The target was a membrane-anchored ubiquitin-fold protein from Rosoideae. The site was a face of its beta sheet, together with the surrounding loops.

Target sequence: MAGVQDQLEIKFRLSDGSDIGPKSFPAATSVSTLKESILAQWPKDKENGPRTVKDVKLISAGKILENNRTVGECRSPICDVPTTMHVVVQPPSSEKEKKMTSEPKQNKCVCVIL

The starting design was a helical minibinder of 92 residues: SRKERIIELIREFYRLIERYWRRAKNKRQRKVLSSFLEIFEEMLEAIENNEDLDDEDMEIIILALASRMASYDPEYFEDFFEEFIEILRRNQ

The predicted pose of the binder on its target:
Amino acid sequence: MAGVQDQLEIKFRLSDGSDIGPKSFPAATSVSTLKESILAQWPKDKENGPRTVKDVKLISAGKILENNRTVGECRSPICDVPTTMHVVVQPPSSEKEKKMTSEPKQNKCVCVIL
Amino acid sequence: SRKERIIELIREFYRLIERYWRRAKNKRQRKVLSSFLEIFEEMLEAIENNEDLDDEDMEIIILALASRMASYDPEYFEDFFEEFIEILRRNQ
Repeated sequence: MAGVQDQLEIKFRLSDGSDIGPKSFPAATSVSTLKESILAQWPKDKENGPRTVKDVKLISAGKILENNRTVGECRSPICDVPTTMHVVVQPPSSEKEKKMTSEPKQNKCVCVIL
Repeated sequence: SRKERIIELIREFYRLIERYWRRAKNKRQRKVLSSFLEIFEEMLEAIENNEDLDDEDMEIIILALASRMASYDPEYFEDFFEEFIEILRRNQ
């Protein structure tokens, strides 16, 4: 049975420590499809859920997974199967800018040039 | 070297997260912090195995986690976020 050897069991760990899954996916499944499954299964009792695939980052083995790659391509050769993928919901860009713009005063010519 | 700086940065974040994990007042706070500890442990393991970590990807991960902490429990994590930004500032 071709489908049996191509299945990967994945548990999605949310940033609050809860999980979605575990759920089996064919190794040919794209990362963007994983993100769509996460959106569809997002617990309704949790706030600040992702609105689109673009808001979701998946982290496996310390690396962000690219949307156009497959689950099998992202798997470590030594570990065989990523059993846990961490889900991070990216905040909107304008909120991120507000939070992160309290920089030290770096008035080295920036105002002078412009 | 650049790799050594990245390792030190990740270790500083790990110790910051661990300190707040130890002081967590409830299971919810502890679970949030544990999830981040797992990610930082995985990044350190990748570096130890001589995998190249993209600096841009690491920055995106770090900032996304900090922002998520701030929106999840802003009163508890506000001091954490300020310490987090200071670590980033010192290592620029």

Binder helices 2 and 3 covered the site. In the middle, binder I39 and I61 met target I59, with I39 also against H86 and I61 against I64. At the edges, binder V32, F36 and R68 lined the target's S15–D16 loop, while binder E38 and E51 formed salt bridges with target R13 and K63, respectively. All structures and binding outcomes here were computed, not measured. Each mutant was compared with the baseline, the best design up to that point.

Relative to the starting design, I39T, M43R and R89M made the predicted interaction weaker. Binder I39 had rested on target I59 and H86, and M43 on G62, while R89 had no lasting partner. The mutant could not be placed reliably. A smaller polar group and a new charge plausibly spoiled the nonpolar packing, though neither was tested alone.

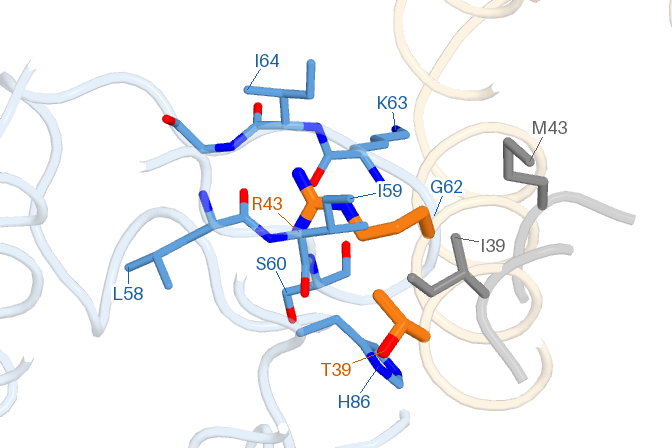
I39T and M43R, overlaid on the earlier pose near target I59, G62 and H86, with old side chains gray, new ones orange and target residues blue. In every panel, a dashed line is a polar contact in that particular model; some don't hold up in repeat predictions, and the text doesn't count them.

For modelled binding, M58Y was harmful. Binder M58, in helix 3, had made no consistent contact with the target, and the mutant's position was uncertain, so the contacts did not explain the loss.

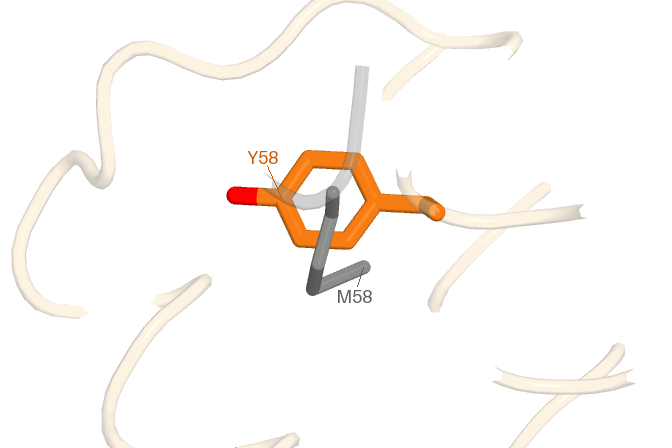
M58Y, with no target residue near enough to draw.

Adding E42S, D57R and A64L was expected to weaken binding. Binder E42 had touched target A61 and hydrogen-bonded to H86, D57 had leaned on I64, and A64 had grazed V88. No dependable binding mode emerged. The shortened side chain, the reversed charge or crowding by leucine could each have been responsible.

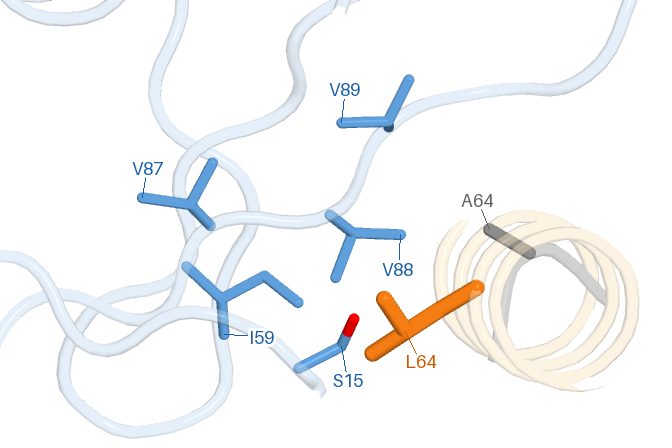
A64L, overlaid on the earlier pose near target S15, I59 and V88.

The predicted effect of R28E, I61M and R89K was negative, and the mutant had no well-defined position. Of the residues replaced, only I61 had steadily engaged the target, at I59 and I64. That made the exchange of a branched side chain for flexible methionine the likeliest cause, though an unproven one.

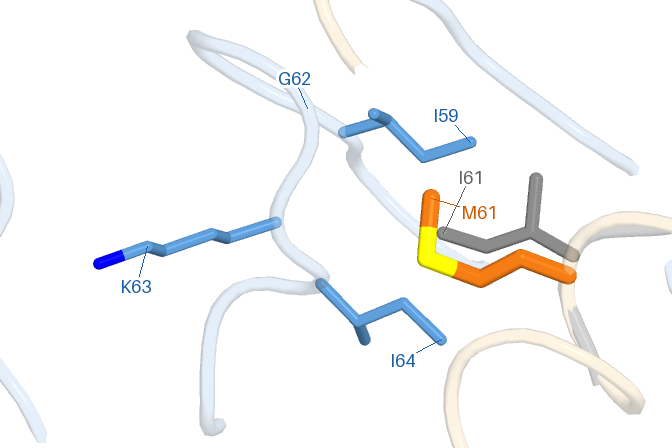
I61M, overlaid on the earlier pose near target I59 and I64.

With R89G, the binder was predicted to bind about as strongly, and the baseline stayed unchanged. Neither residue at this helix 4 position held the target. Elsewhere, binder A64 and R68 settled against target V88 and S15, while S35 and S67 lost packing with S15 and P91. This tolerance suggested that position 89 had mattered little in the earlier combinations.

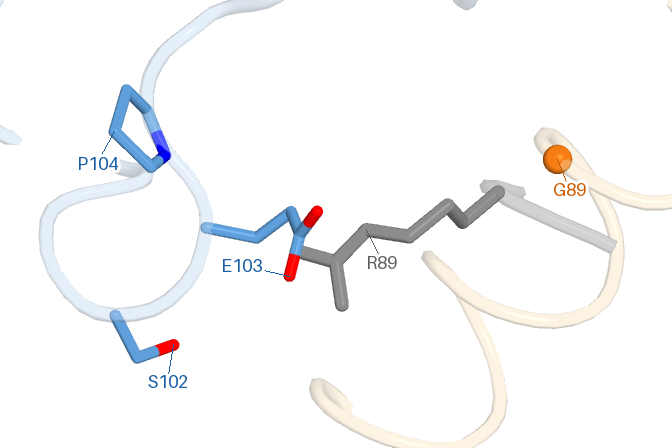
R89G, with target S102, E103 and P104.

When S35M, E42D and I61F were introduced, computed binding declined and the placement became unreliable. Binder S35 had hydrogen-bonded to the backbone of target L14 through a hydroxyl that methionine lacks. The shorter D42 may also have fallen short of target H86, and F61 may have crowded I59 and I64.

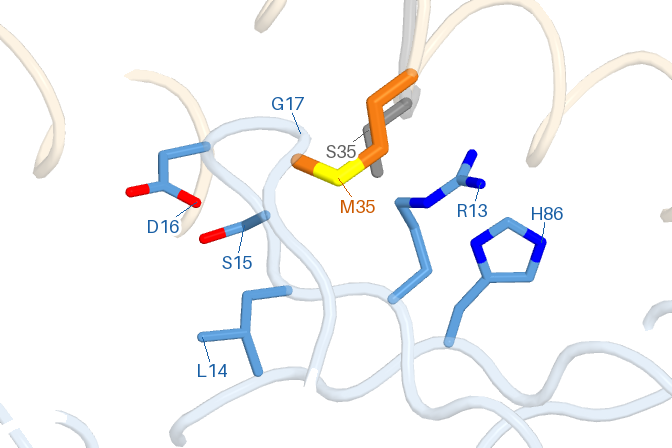
S35M, overlaid on the earlier pose near target R13, L14 and S15.

Relative to the baseline, Y72F made the predicted interaction stronger, and it was carried forward. Y72, in a binder loop, had lain against target D16, whereas F72 had no steady contact. The binder shifted, and its S35 stopped packing against target S15. Removing the hydroxyl may have let the helices seat better, but no direct contact accounted for the gain.

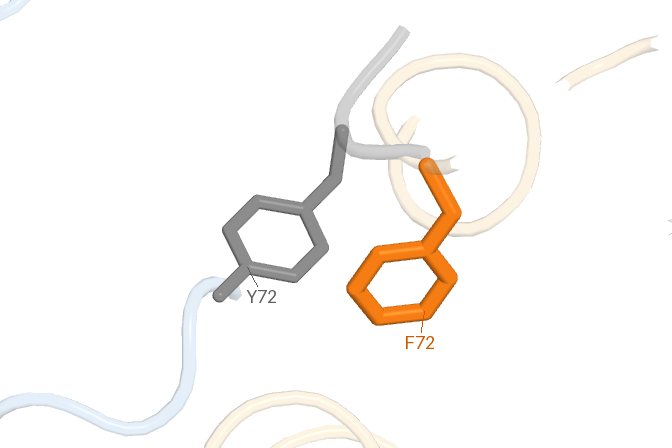
Y72F, with the old binder overlaid on the new pose and no target residue near enough to draw.

For modelled binding, K31R, S35T and I39L were beneficial, and all three joined the baseline. Binder L39 kept isoleucine's contacts with target I59 and H86. K31 had rested on target G17, and S35 had by then come to touch R13 and hydrogen-bond to H86, but their replacements only brushed that region. As the pose moved, binder E38 exchanged packing against H86 for a hydrogen bond. Helix 2 may have fitted better overall, though no single mutation could be credited.

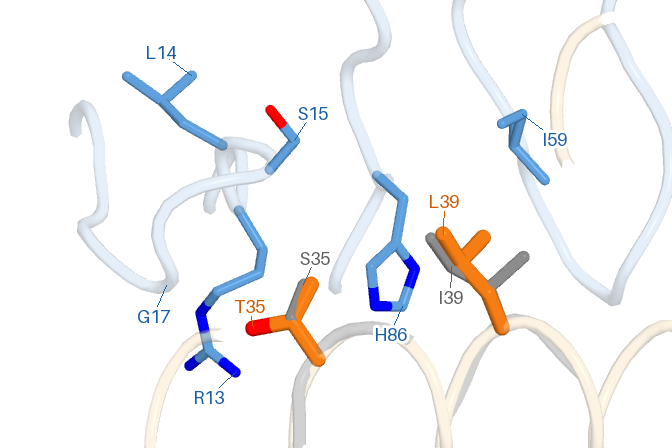
S35T and I39L near target R13, I59 and H86, with the old binder overlaid on the new pose.

Adding L63D, A66T and F84T was expected to make binding much weaker. Binder L63 and F84 had both contacted I113, near the target's C terminus. In the shifted complex, D63 lay against target P91, T66 and T84 had no steady partners, and binder L88 reached V112. Replacing large hydrophobic residues with polar ones probably cost nonpolar packing, possibly within the binder as well.

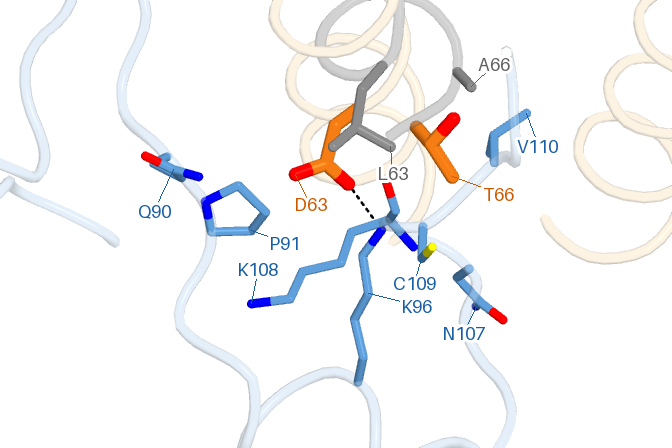
L63D and A66T, with target Q90, P91 and K96.

The predicted effect of L39R, M43Q and R68S was strongly negative, leaving no credible placement. Binder L39 had covered target I59 and H86, M43 had covered G62, and R68 had hydrogen-bonded to S15 while lying along D16. Burying arginine against I59 was probably costly, and serine at 68 was probably too short to reach the loop.

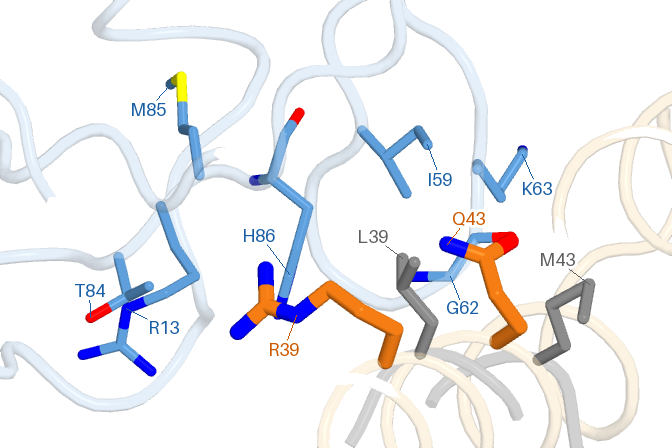
L39R and M43Q, overlaid on the earlier pose near target I59, G62 and H86.

With V32I alone, the binder was predicted to bind far less strongly. Binder V32 had sat against target D16, and the mutant could not be positioned with confidence. Isoleucine adds just one methylene group, so this pose seemed to leave little spare room where helix 2 met the loop.

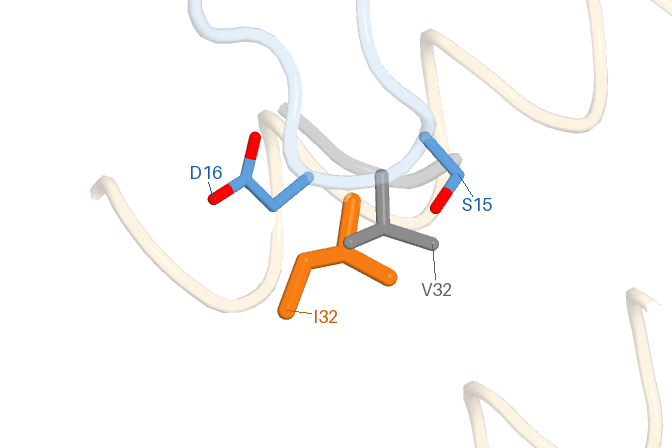
V32I, with target S15 and D16.

When T35V was introduced, computed binding held about steady, and T35 was retained. Threonine had skimmed target R13, H86 and nearby residues, whereas valine rested against R13 in a shifted pose. The two are similar in shape, which suggested that the hydroxyl was dispensable in this baseline.

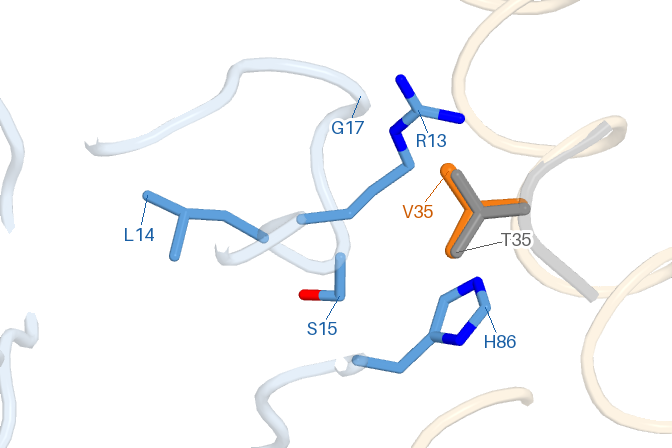
T35V, with target R13, L14, S15 and H86.

Relative to the baseline, I61V and L63Y made the predicted interaction weaker. Binder position 61 kept target I59 and added K57 and I64, while position 63 moved from I113 to P91. Binder D57 gained a salt bridge to K57, but E38 and E42 lost their hydrogen bonds to H86 and the G62 backbone. The shift may have favored helix 3 at the expense of helix 2.

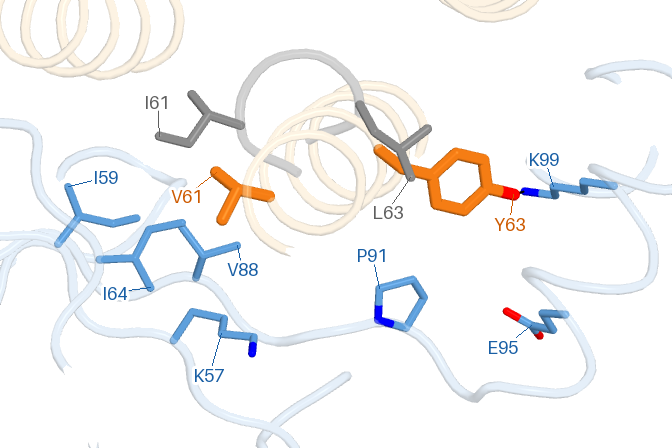
I61V and L63Y, with target K57, I59, I64 and P91.

For modelled binding, E51P, I60M and A66L were very harmful, and no clear binding mode remained. Binder E51 had paired with target K63, I60 had contacted K57 and I64, and A66 had no regular partner. Proline removed the charge needed for the salt bridge and may have distorted the binder's loop, though its share of the loss was not isolated.

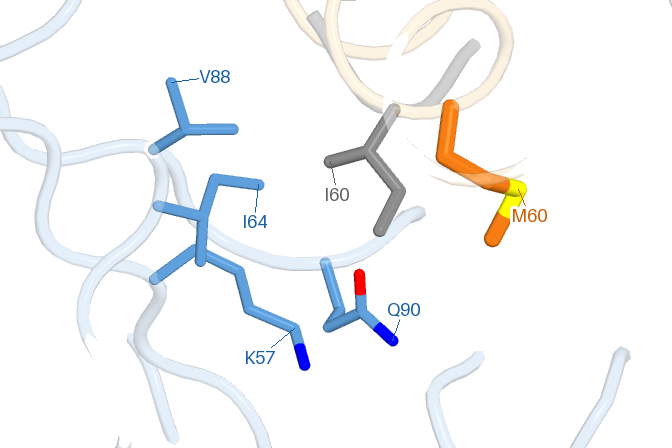
I60M, overlaid on the earlier pose near target K57, I64 and Q90.

Adding E42Y, A46I and S67L was expected to weaken binding greatly, and the mutant's placement was unresolved. Binder E42 had touched target A61 and hydrogen-bonded to the G62 backbone, A46 had just reached A61, and S67 had no stable contact. Bulkier residues at 42 and 46 plausibly crowded this turn of the target.

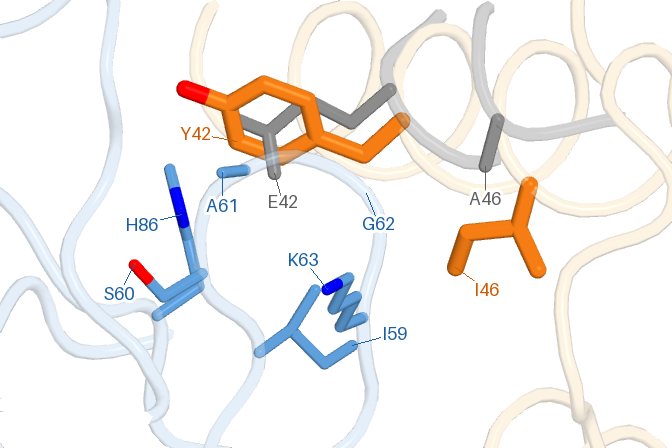
E42Y and A46I, with target A61, G62 and K63.

The predicted effect of E38D and I47V was positive, and both were carried forward. Binder D38 gave up glutamate's salt bridge to target R13 and hydrogen bond to H86, only grazing the latter, while position 47 stayed out of steady contact. The pose shifted, bringing binder T35 against R13, A46 against G62 and L53 against I64. Binder E42 lost its bond to G62, E51 its salt bridge to K63, and I60 its contact with I64. The new packing may have outweighed polar bonds, which are often worth little when exposed to water.

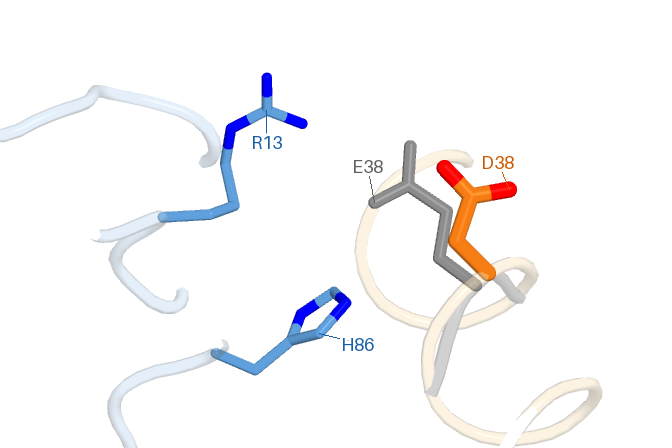
E38D, with target R13 and H86.

With I60D and L63Y, the binder was predicted to bind far less strongly. Binder I60 had lain against target K57 and Q90; D60 instead made a backbone hydrogen bond to Q90 and a salt bridge to K96. Y63 kept leucine's contact with P91 and reached E95, K96 and K99, while binder R68 left D16. Contacts with the target's charged tail apparently did not repay the lost packing.

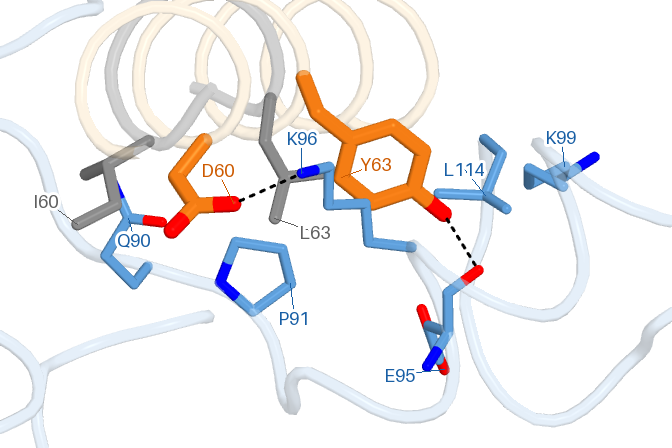
I60D and L63Y near target Q90, P91, K96 and K99, with the old binder overlaid on the new pose.

When D38E and I85V were introduced, computed binding declined. Binder E38 recovered its bonds to target R13 and H86, and V85 touched C109, where I85 had no steady partner. Binder L53 lost I64. This supported the idea that the shorter acid at 38 allowed a better fit, although a second mutation accompanied the change in both directions.

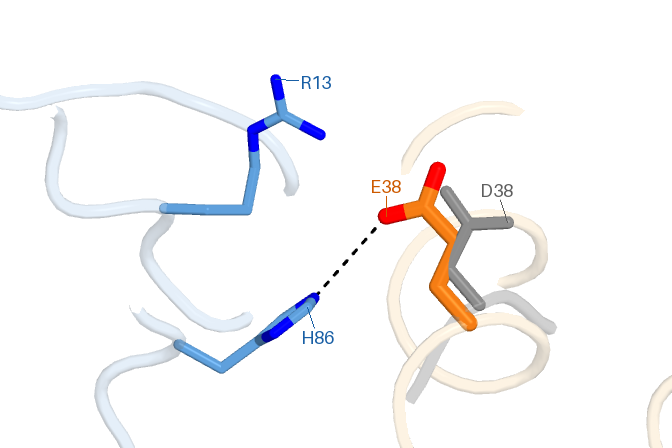
D38E, with target R13 and H86.

Relative to the baseline, V32I, I60D and L63Y made the predicted interaction much weaker. Binder I32 still met target D16, but D60 lost K57 and only skimmed Q90 and K96, while Y63 lay against P91 and M100. Binder R68 lost its packing with S15 and D16. The mutations at 60 and 63 had already fared badly as a pair, so V32I was not needed to explain the loss.

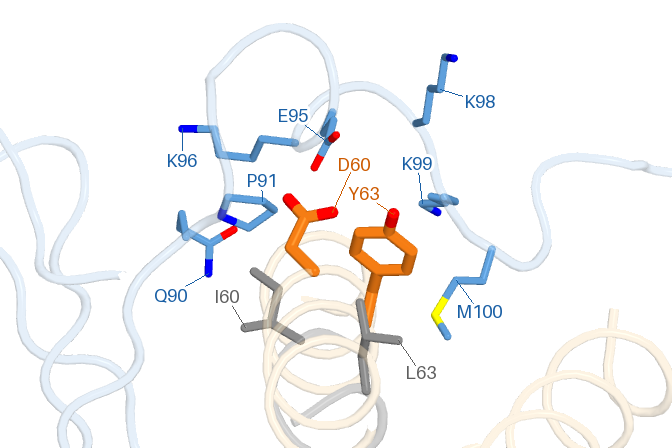
I60D and L63Y, with target Q90, P91, K96 and M100.

The best design carried K31R, S35T, E38D, I39L, I47V and Y72F. It had a confidently modelled interface and was predicted to bind far better than the starting design.

Final sequence: SRKERIIELIREFYRLIERYWRRAKNKRQRRVLSTFLDLFEEMLEAVENNEDLDDEDMEIIILALASRMASFDPEYFEDFFEEFIEILRRNQ

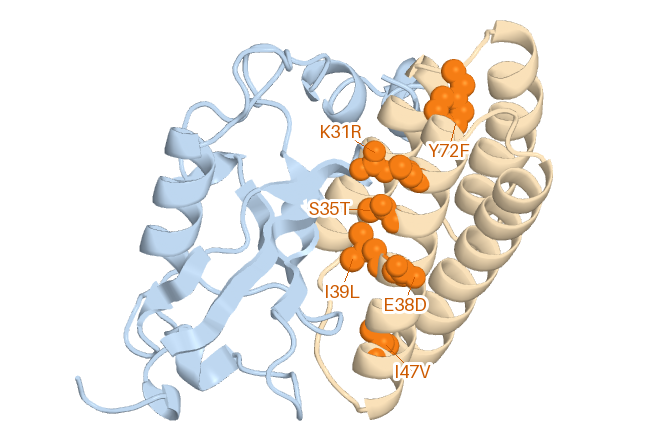
The final complex, with the target pale blue, the binder pale orange and the side chains that differ from the start as orange spheres.

The predictions favored a binder with an aliphatic residue at 39 over target I59 and H86, methionine at 43 and alanine at 46 against G62, and glutamate at 42 beside A61. Along the target's R13–G17 stretch, they favored valine at 32, threonine or valine at 35 and arginine at 68, with R31 and the untested F36 also in contact. On the other side, hydrophobic binder residues L53, I60 and L63 covered target I64, K57, Q90 and P91, while acidic E51 and D57 met K63 and K57. Phenylalanine was preferred to tyrosine at 72 and, less certainly, aspartate to glutamate at 38.

The clearest mutations to avoid were V32I and M58Y, each unfavorable alone. Combinations also argued against polar or charged residues at 39, 43, 60 and 63, extra bulk at 42, 46 and 63, and replacing I61. Overall, the predictions favored close packing on the sheet and its loops over added salt bridges or contacts with the target's tail.